Researcher: The target is a resolvase RNase H domain fold protein from Deinococci, possibly a single domain of it, and the binder is a nanobody.

Target sequence: MIVALDPGRNIGVAFVNPLGRLVYRTIITLGDLETLLIPAGTTVVVGDGTGSEAVQRVLRARALSFALVDETGTSLEARALYFRDHPPRGVWRLLPKGLRVPPRLIDDYAAYALALRYLRLQQGAAQPVT

Starting nanobody: QVQLQESGGGLVQAGGSLRLSCAASGNTSSIYIMGWYRQAPGKEREFVAGIVSDSTLYADSVKGRFTISRDNAKNTVYLQMNSLKPEDTAVYYCAAFASSTRKTYWGQGTQVTVSS

Folding the sequences together gives this model.
């Protein structure tokens, strides 16, 4: 099990199995991260973008180890993953992919994109953060 | 608000079995992360078993002996504890994260005592 955290004004959360299936997703605040239930044995993954240091500080205060993952391009990946899970309906199916806009903030799917990126990096090598 | 109530604790001999229950009440529709934790005297609280949506996780010390399960219709999570050891003696706590409130809730605990 992987939990990926997308830092920012809100924190996207995605629980992902080792095969890349999205198990659970939510959006929380930094304060909520202090009490988010993270079962032991879950690999914690954090994006390296804006707000990452604050997330890392909370995780260190909780004695949780984590891996950092580059956030470059995750917004585009998140949109693709969102529409894979929420296909457009009716006439909206006629829009080109580049014009499709999610009806809400998708920080949870940005976290999912981070988890999938981490899994791809496992095929090469991942650097643990101490 | 969410309230959690554990039950099923007690005294059992080594090698025996117990089934713990955790009934959730209140605003339970947003609960997808639940787990069991335990605290032995003089030790820190430790993770035992958890459910994230439909996926289960176990501490290494209980793998193959304990089984976590959930009944969504009853808003209840269970911990089936088999092949109990004296080292399993602790107060067992249920925990749940509710996404609607973004808070983790804890039960008051149930005592499990395993005699040799």
């Amino acid at each position: 099990m992987i939990v990926a955290l997308d830092p920012g004004r809100n924190i996207g959360v995605a629980f992902v199995n080792p095969l890349g299936r999205l198990v659970y997703r939510t959006i929380i605040t930094l304060g909520d991260l202090e009490t988010l239930l993270i079962p032991a044995g879950t690999t914690v993954v954090v994006g390296d973008g804006t707000g990452s240091e604050a997330v890392q500080r909370v995780l260190r205060a909780r004695a949780l180890s984590f891996a950092l993952v580059d956030e470059t391009g995750t917004s585009l990946e998140a949109r693709a993953l969102y529409f894979r899970d929420h296909p457009p309906r009716g006439v909206w199916r006629l829009l080109p992919k580049g014009l499709r806009v999610p009806p809400r903030l998708i920080d949870d799917y940005a976290a999912y994109a981070l988890a999938l990126r981490y899994l791809r990096l496992q095929q090469g090598a991942a650097q643990p953060v101490t | 608000q969410v309230q959690l109530q554990e039950s099923g604790g007690g005294l059992v001999q080594a090698g025996g079995s117990l089934r713990l229950s955790c009934a959730a009440s209140g605003n339970t529709s947003s609960i997808y992360i639940m787990g069991w934790y335990r605290q032995a005297p003089g030790k820190e609280r430790e993770f035992v078993a958890g459910i994230v949506s439909d996926s289960t996780l176990y501490a290494d010390s209980v793998k193959g002996r304990f089984t976590i399960s959930r009944d969504n219709a009853k808003n209840t999570v269970y911990l089936q504890m088999n092949s109990l050891k004296p080292e399993d003696t602790a107060v067992y706590y249920c925990a749940a994260f509710a996404s609607s409130t973004r808070k983790t809730y804890w039960g008051q605990g149930t005592q499990v005592t395993v005699s040799s």

Where do they meet?

Modeller: The site spans target strands carrying F15, V23, Y24 and I28, a helical stretch with D32 and T35, and a largely hydrophobic loop from L36 to A40. Numbering is sequential along each chain, with no antibody scheme. The structures and effects on binding are all computed, so they are plausible estimates rather than measurements.

Researcher: What does S99Y, in the binder's CDR3, do?

Modeller: Predicted binding is much weaker. S99 only grazes target Y24 and T26, and with tyrosine the nanobody has no reliable placement. There may be too little room for a ring. The starting design remains the parent sequence, the best so far, on which each variant is built.

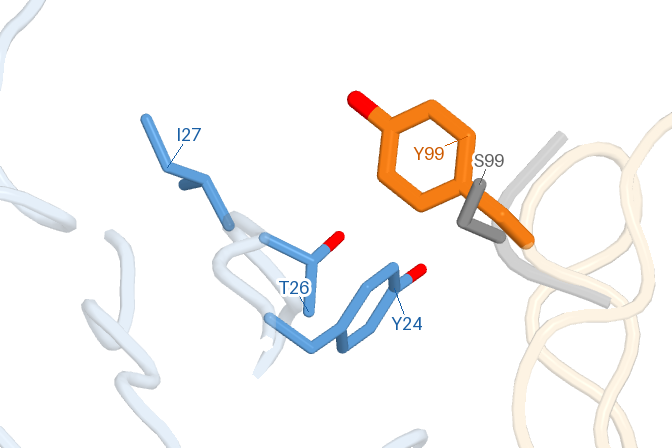
S99Y near target Y24, T26 and I27, with the old side chain gray, the new one orange and target residues blue. Dashes in these pictures mark polar contacts in a single prediction; the text follows the consensus of the predictions, so the two can differ.

Researcher: And Y32H with M34T, in CDR1?

Modeller: The pair is predicted to be beneficial, and both replacements enter the parent sequence. Histidine rests against target Y24 as tyrosine does, while threonine, like methionine, hardly reaches target L37. Both side chains are smaller, but the unchanged contacts don't explain the gain or show which is responsible.

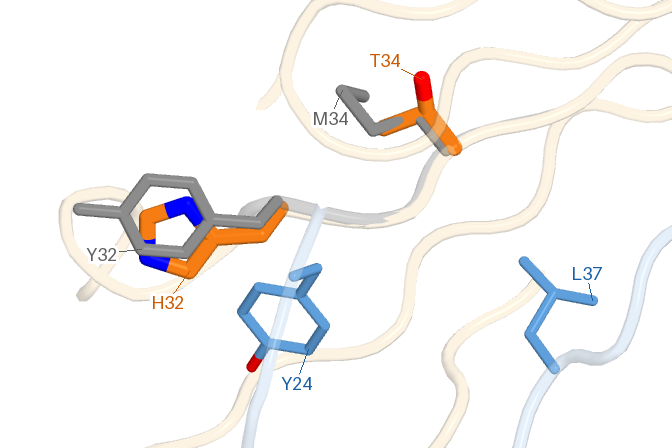
Y32H and M34T with target Y24 and L37.

Researcher: How does V52L in CDR2 fare?

Modeller: It is predicted to be strongly deleterious. V52 nestles among target F15, V23 and P39, whereas the leucine variant has no dependable pose. Leucine is also hydrophobic, so its extra length or different branching is the likely problem.

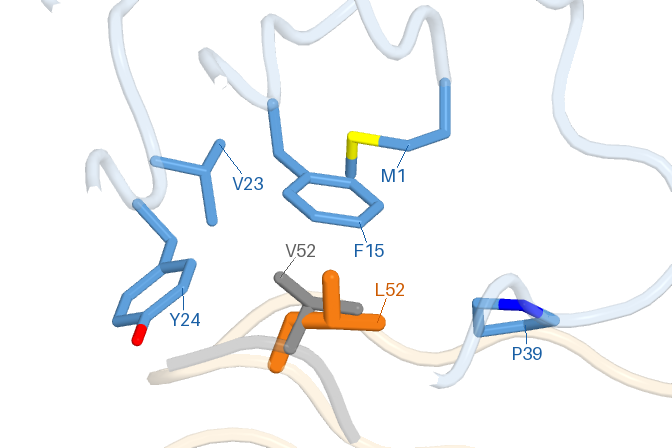
V52L among target M1, F15, V23, Y24 and P39.

Researcher: What about S99W?

Modeller: Predicted binding is far weaker. Serine's light touch on target Y24 and T26 gives way to an uncertain binding arrangement. As with tyrosine, a bulky ring seems hard to accommodate beside this strand.

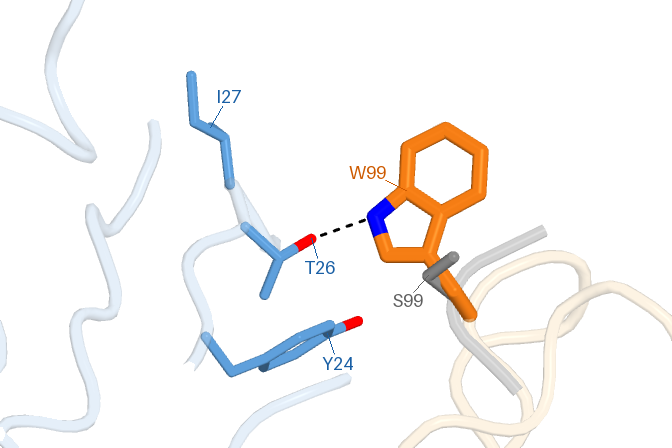
S99W beside target Y24, T26 and I27.

Researcher: And S99G?

Modeller: Predicted binding is stronger, so G99 joins the parent sequence. Glycine still skims target Y24 but loses serine's faint contact with T26. Since it adds no contact, I infer that removing the side chain relieves crowding or lets CDR3 bend more favorably.

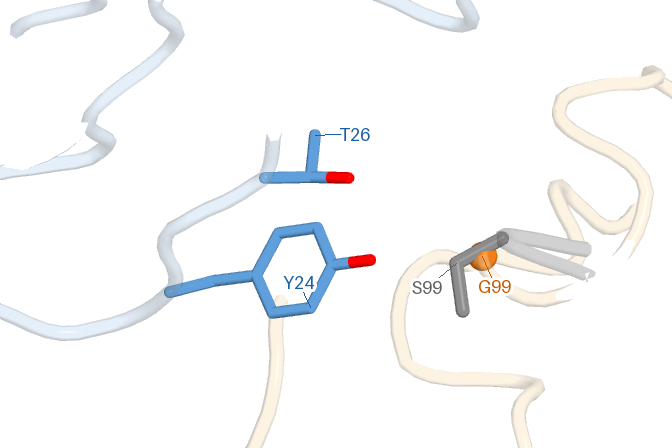
S99G with target Y24 and T26.

Researcher: What happens with D54T in CDR2 plus G99S?

Modeller: This variant is predicted to be deleterious. In the parent sequence D54 brushes target V23, while threonine has no consistent partner. Serine regains its faint contact with target T26, and binder T104 loses its packing against target L37. Undoing the glycine could explain the decline, though D54T may contribute.

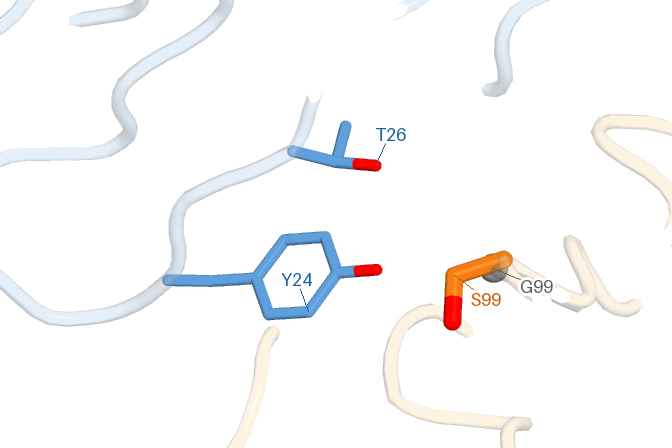
G99S near target Y24 and T26.

Researcher: What about T28V and H32Y, both in CDR1?

Modeller: Together they are predicted to be neutral, and neither is kept. Binder position 28 makes no lasting contact either way, and both rings at 32 lie against target Y24. That hints that M34T matters more in the earlier pair, without isolating it.

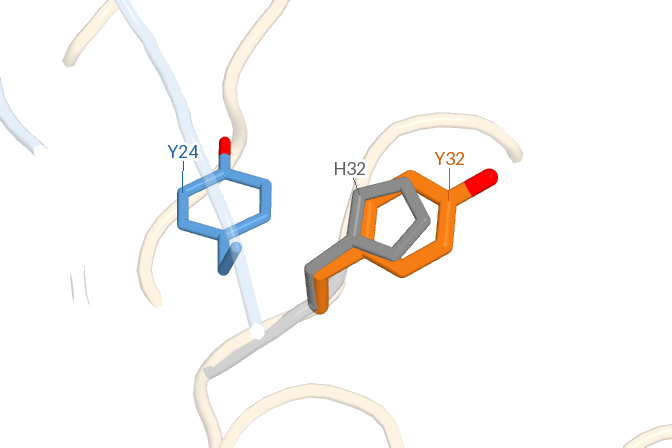
H32Y beside target Y24.

Researcher: How about F97Y with G99S, in CDR3?

Modeller: Predicted binding is weaker. Either ring at 97 leans on target L36, and position 99 still grazes target Y24. Binder I33 gains contact with target P39, and binder R102 gains a hydrogen bond to the target's I27 backbone, so added contacts need not mean improvement. The cost may come from losing glycine, from placing a hydroxyl near hydrophobic residues, or both.

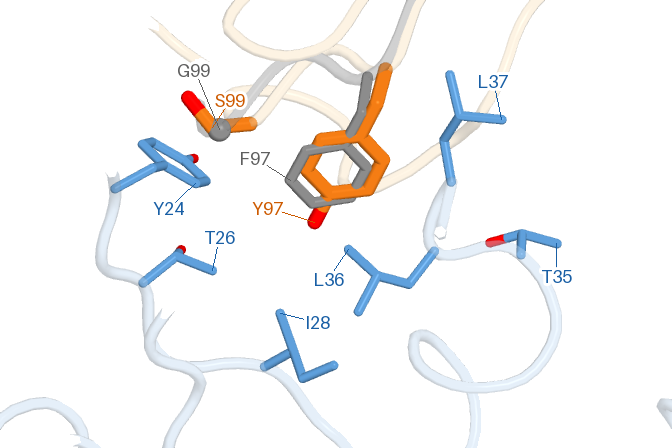
F97Y and G99S with target Y24, T26, L36 and L37.

Researcher: And A96T with F97L, in the same loop?

Modeller: The combination is predicted to be highly deleterious. In the parent sequence A96 just reaches target L37 and F97 covers target L36, but the variant cannot be placed with confidence. Leucine lacks the broad aromatic face, and threonine adds a polar branch at the loop's base. Either could disturb the fit.

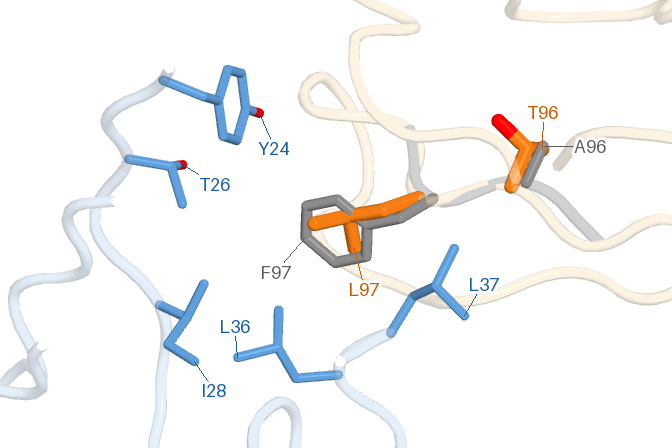
A96T and F97L near target Y24, I28, L36 and L37.

Researcher: What if F97L comes with R102E, also in CDR3?

Modeller: Predicted binding is much weaker, with no trustworthy pose. Binder R102 lies against target I28 and D32 and forms a salt bridge with the latter, which glutamate would probably repel. The ring on target L36 goes too, so the charge reversal can't take all the blame.

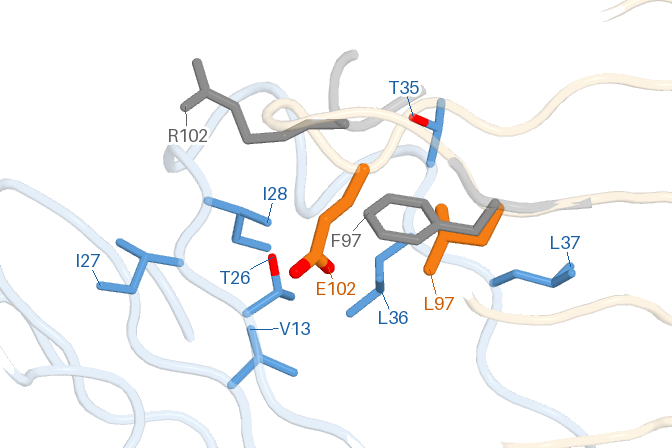
F97L and R102E, overlaid on the pose of the parent sequence, with target I27, I28, T35, L36 and L37.

Researcher: What does G35S in CDR1 do alongside F97A?

Modeller: They are predicted to be severely deleterious. G35 sits at the edge of target L37 and F97 against target L36, whereas the variant's placement is unresolved. Alanine removes most of a hydrophobic side chain, and serine may crowd L37, but their effects can't be separated.

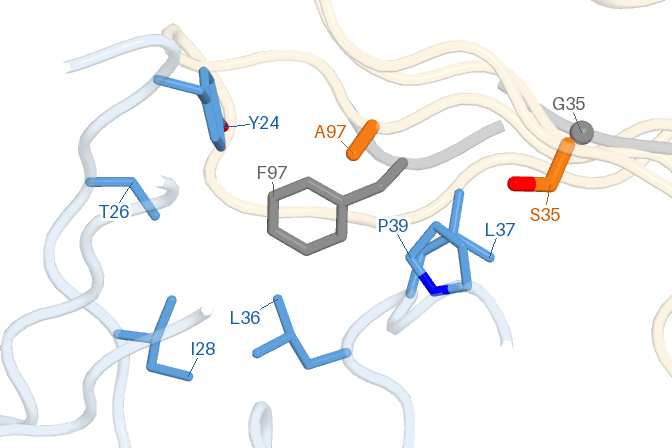
G35S and F97A with target Y24, L36, L37 and P39.

Researcher: And D54G alone?

Modeller: Predicted binding is essentially unchanged, and the parent sequence keeps D54. Glycine gives up only a marginal contact with target V23. Aspartate forms a salt bridge with target R21 in the starting design but not in this parent sequence, which suggests that pairing is dispensable.

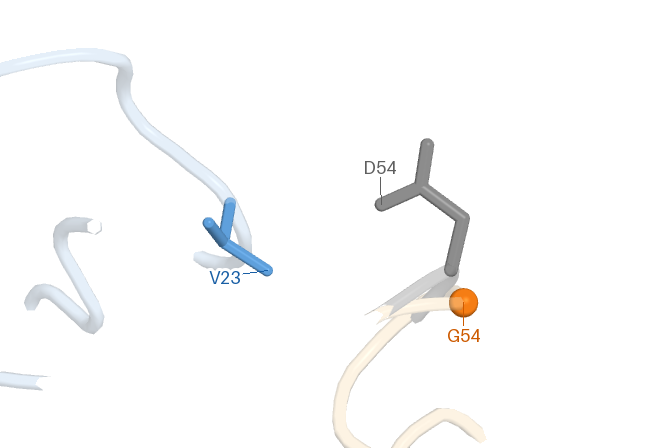
D54G beside target V23.

Researcher: How does V52Q with G99K turn out?

Modeller: It is predicted to be strongly deleterious, leaving no convincing bound arrangement. Glutamine brings a longer, polar side chain to valine's hydrophobic seat on target F15, V23 and P39. Lysine adds length and charge where glycine skims target Y24. Both fit the apparent size limits at these positions, though neither is isolated.

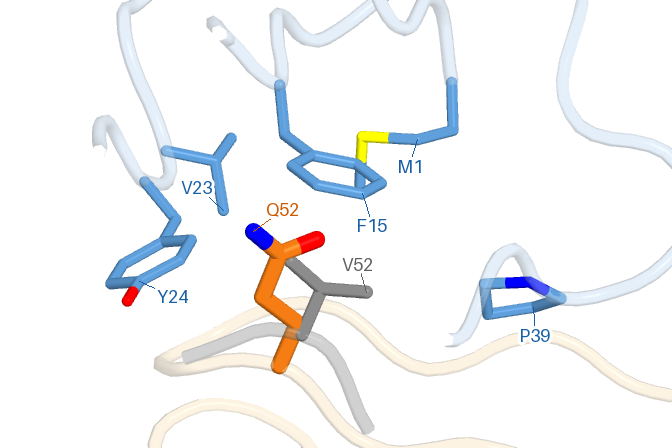
V52Q, overlaid on the pose of the parent sequence, among target F15, V23, Y24 and P39.

Researcher: What about S53V in CDR2?

Modeller: This replacement is predicted to be neutral and isn't carried forward. Serine contacts target V23 and hydrogen bonds to its backbone. Valine loses that bond but lies against both V23 and Y24, so extra hydrophobic contact may compensate.

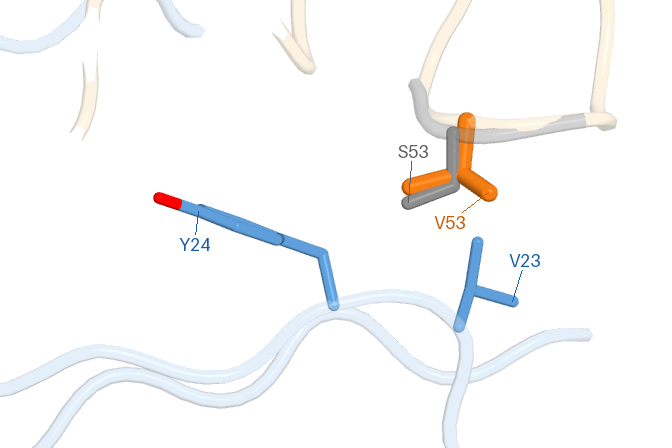
S53V with target V23 and Y24.

Researcher: And I33T with T34I, in CDR1?

Modeller: Predicted binding is far weaker. I33 bridges target F15, Y24 and L37, while T34 is only just within reach of L37. The variant has no reliable pose. A smaller, polar residue at 33 plausibly undermines that hydrophobic cluster, although losing T34 may also matter.

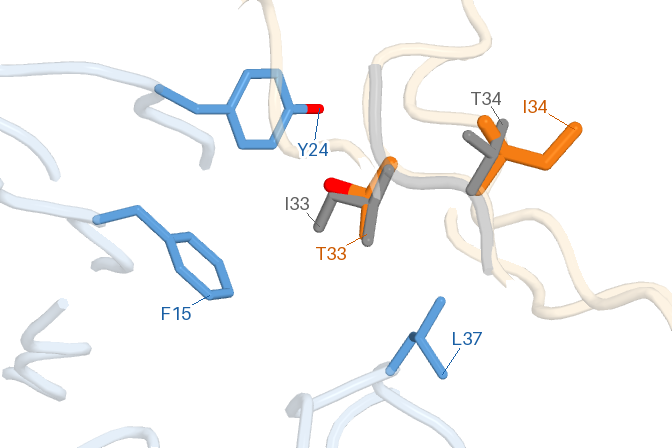
I33T and T34I near target F15, Y24 and L37.

Researcher: What does G99Y do?

Modeller: It is predicted to be very deleterious. Glycine's slight contact with target Y24 is replaced by an ill-defined complex. This matches S99Y, again suggesting little room for bulk.

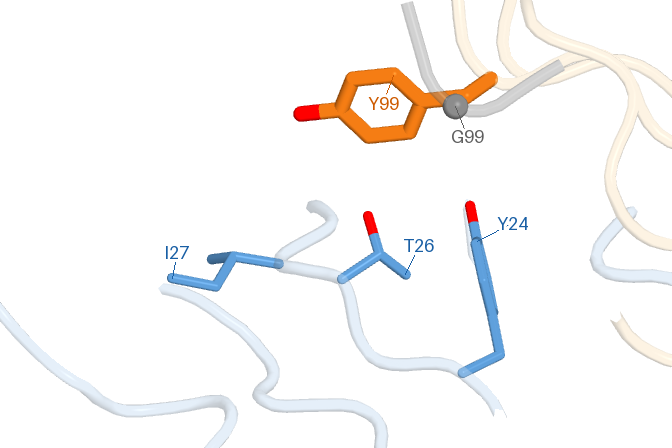
G99Y beside target Y24, T26 and I27.

Researcher: How about S55V in CDR2?

Modeller: Predicted binding is stronger, and V55 enters the parent sequence. Serine only brushes target M1 and V23, whereas valine settles against both. Its methyl groups probably suit those nonpolar side chains better than a hydroxyl does, extending the patch around binder V52 and L57.

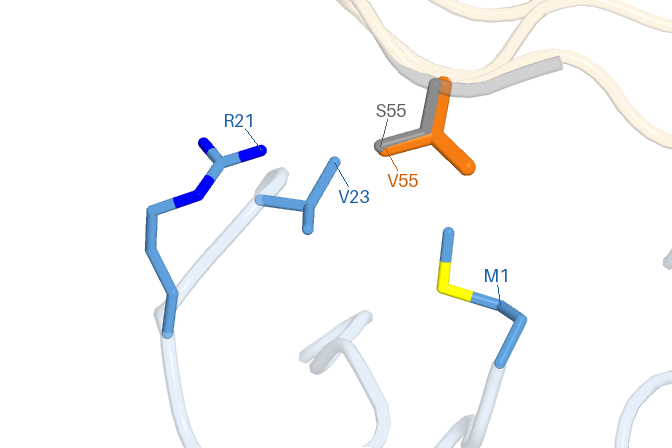
S55V with target M1, R21 and V23.

Researcher: Which design is best overall?

Modeller: The one carrying Y32H, M34T, S55V and S99G. Its predicted binding is much stronger than the starting design's, and its interface is modelled with confidence.

Final sequence: QVQLQESGGGLVQAGGSLRLSCAASGNTSSIHITGWYRQAPGKEREFVAGIVSDVTLYADSVKGRFTISRDNAKNTVYLQMNSLKPEDTAVYYCAAFAGSTRKTYWGQGTQVTVSS

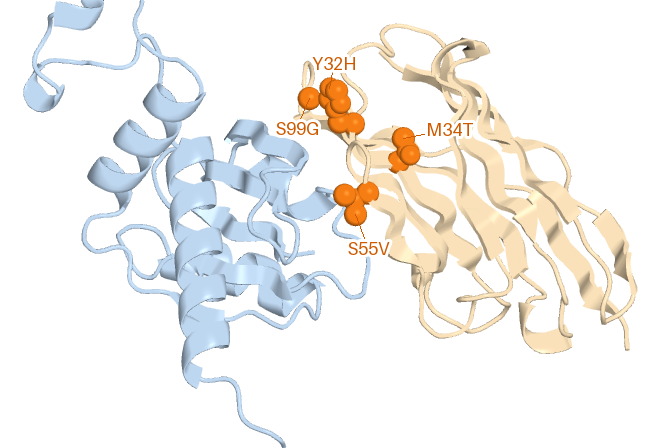
The final complex, with the target pale blue, the binder pale orange and the side chains changed from the start as orange spheres.

Researcher: What does this target want from a binder?

Modeller: The predictions favor closely fitted hydrophobic side chains: binder I33 against target F15, Y24 and L37, a compact V52 against target F15, V23 and P39, and V55 against target M1 and V23. Framework residues Y37, F47 and L57 add contact with the target's loops, but no variant tests them.

In CDR3 they favor glycine at 99, phenylalanine at 97 over target L36 and L37, and a positive R102 beside target D32. The evidence for I33, F97 and R102 comes only from paired replacements, as does that for H32 and T34. Binder positions 53 and 54 appear more tolerant.

The predictions argue against large residues at 99 and longer ones at 52, even leucine. With less certainty, they also disfavor a polar residue at 33, loss of the ring at 97 and a negative charge at 102.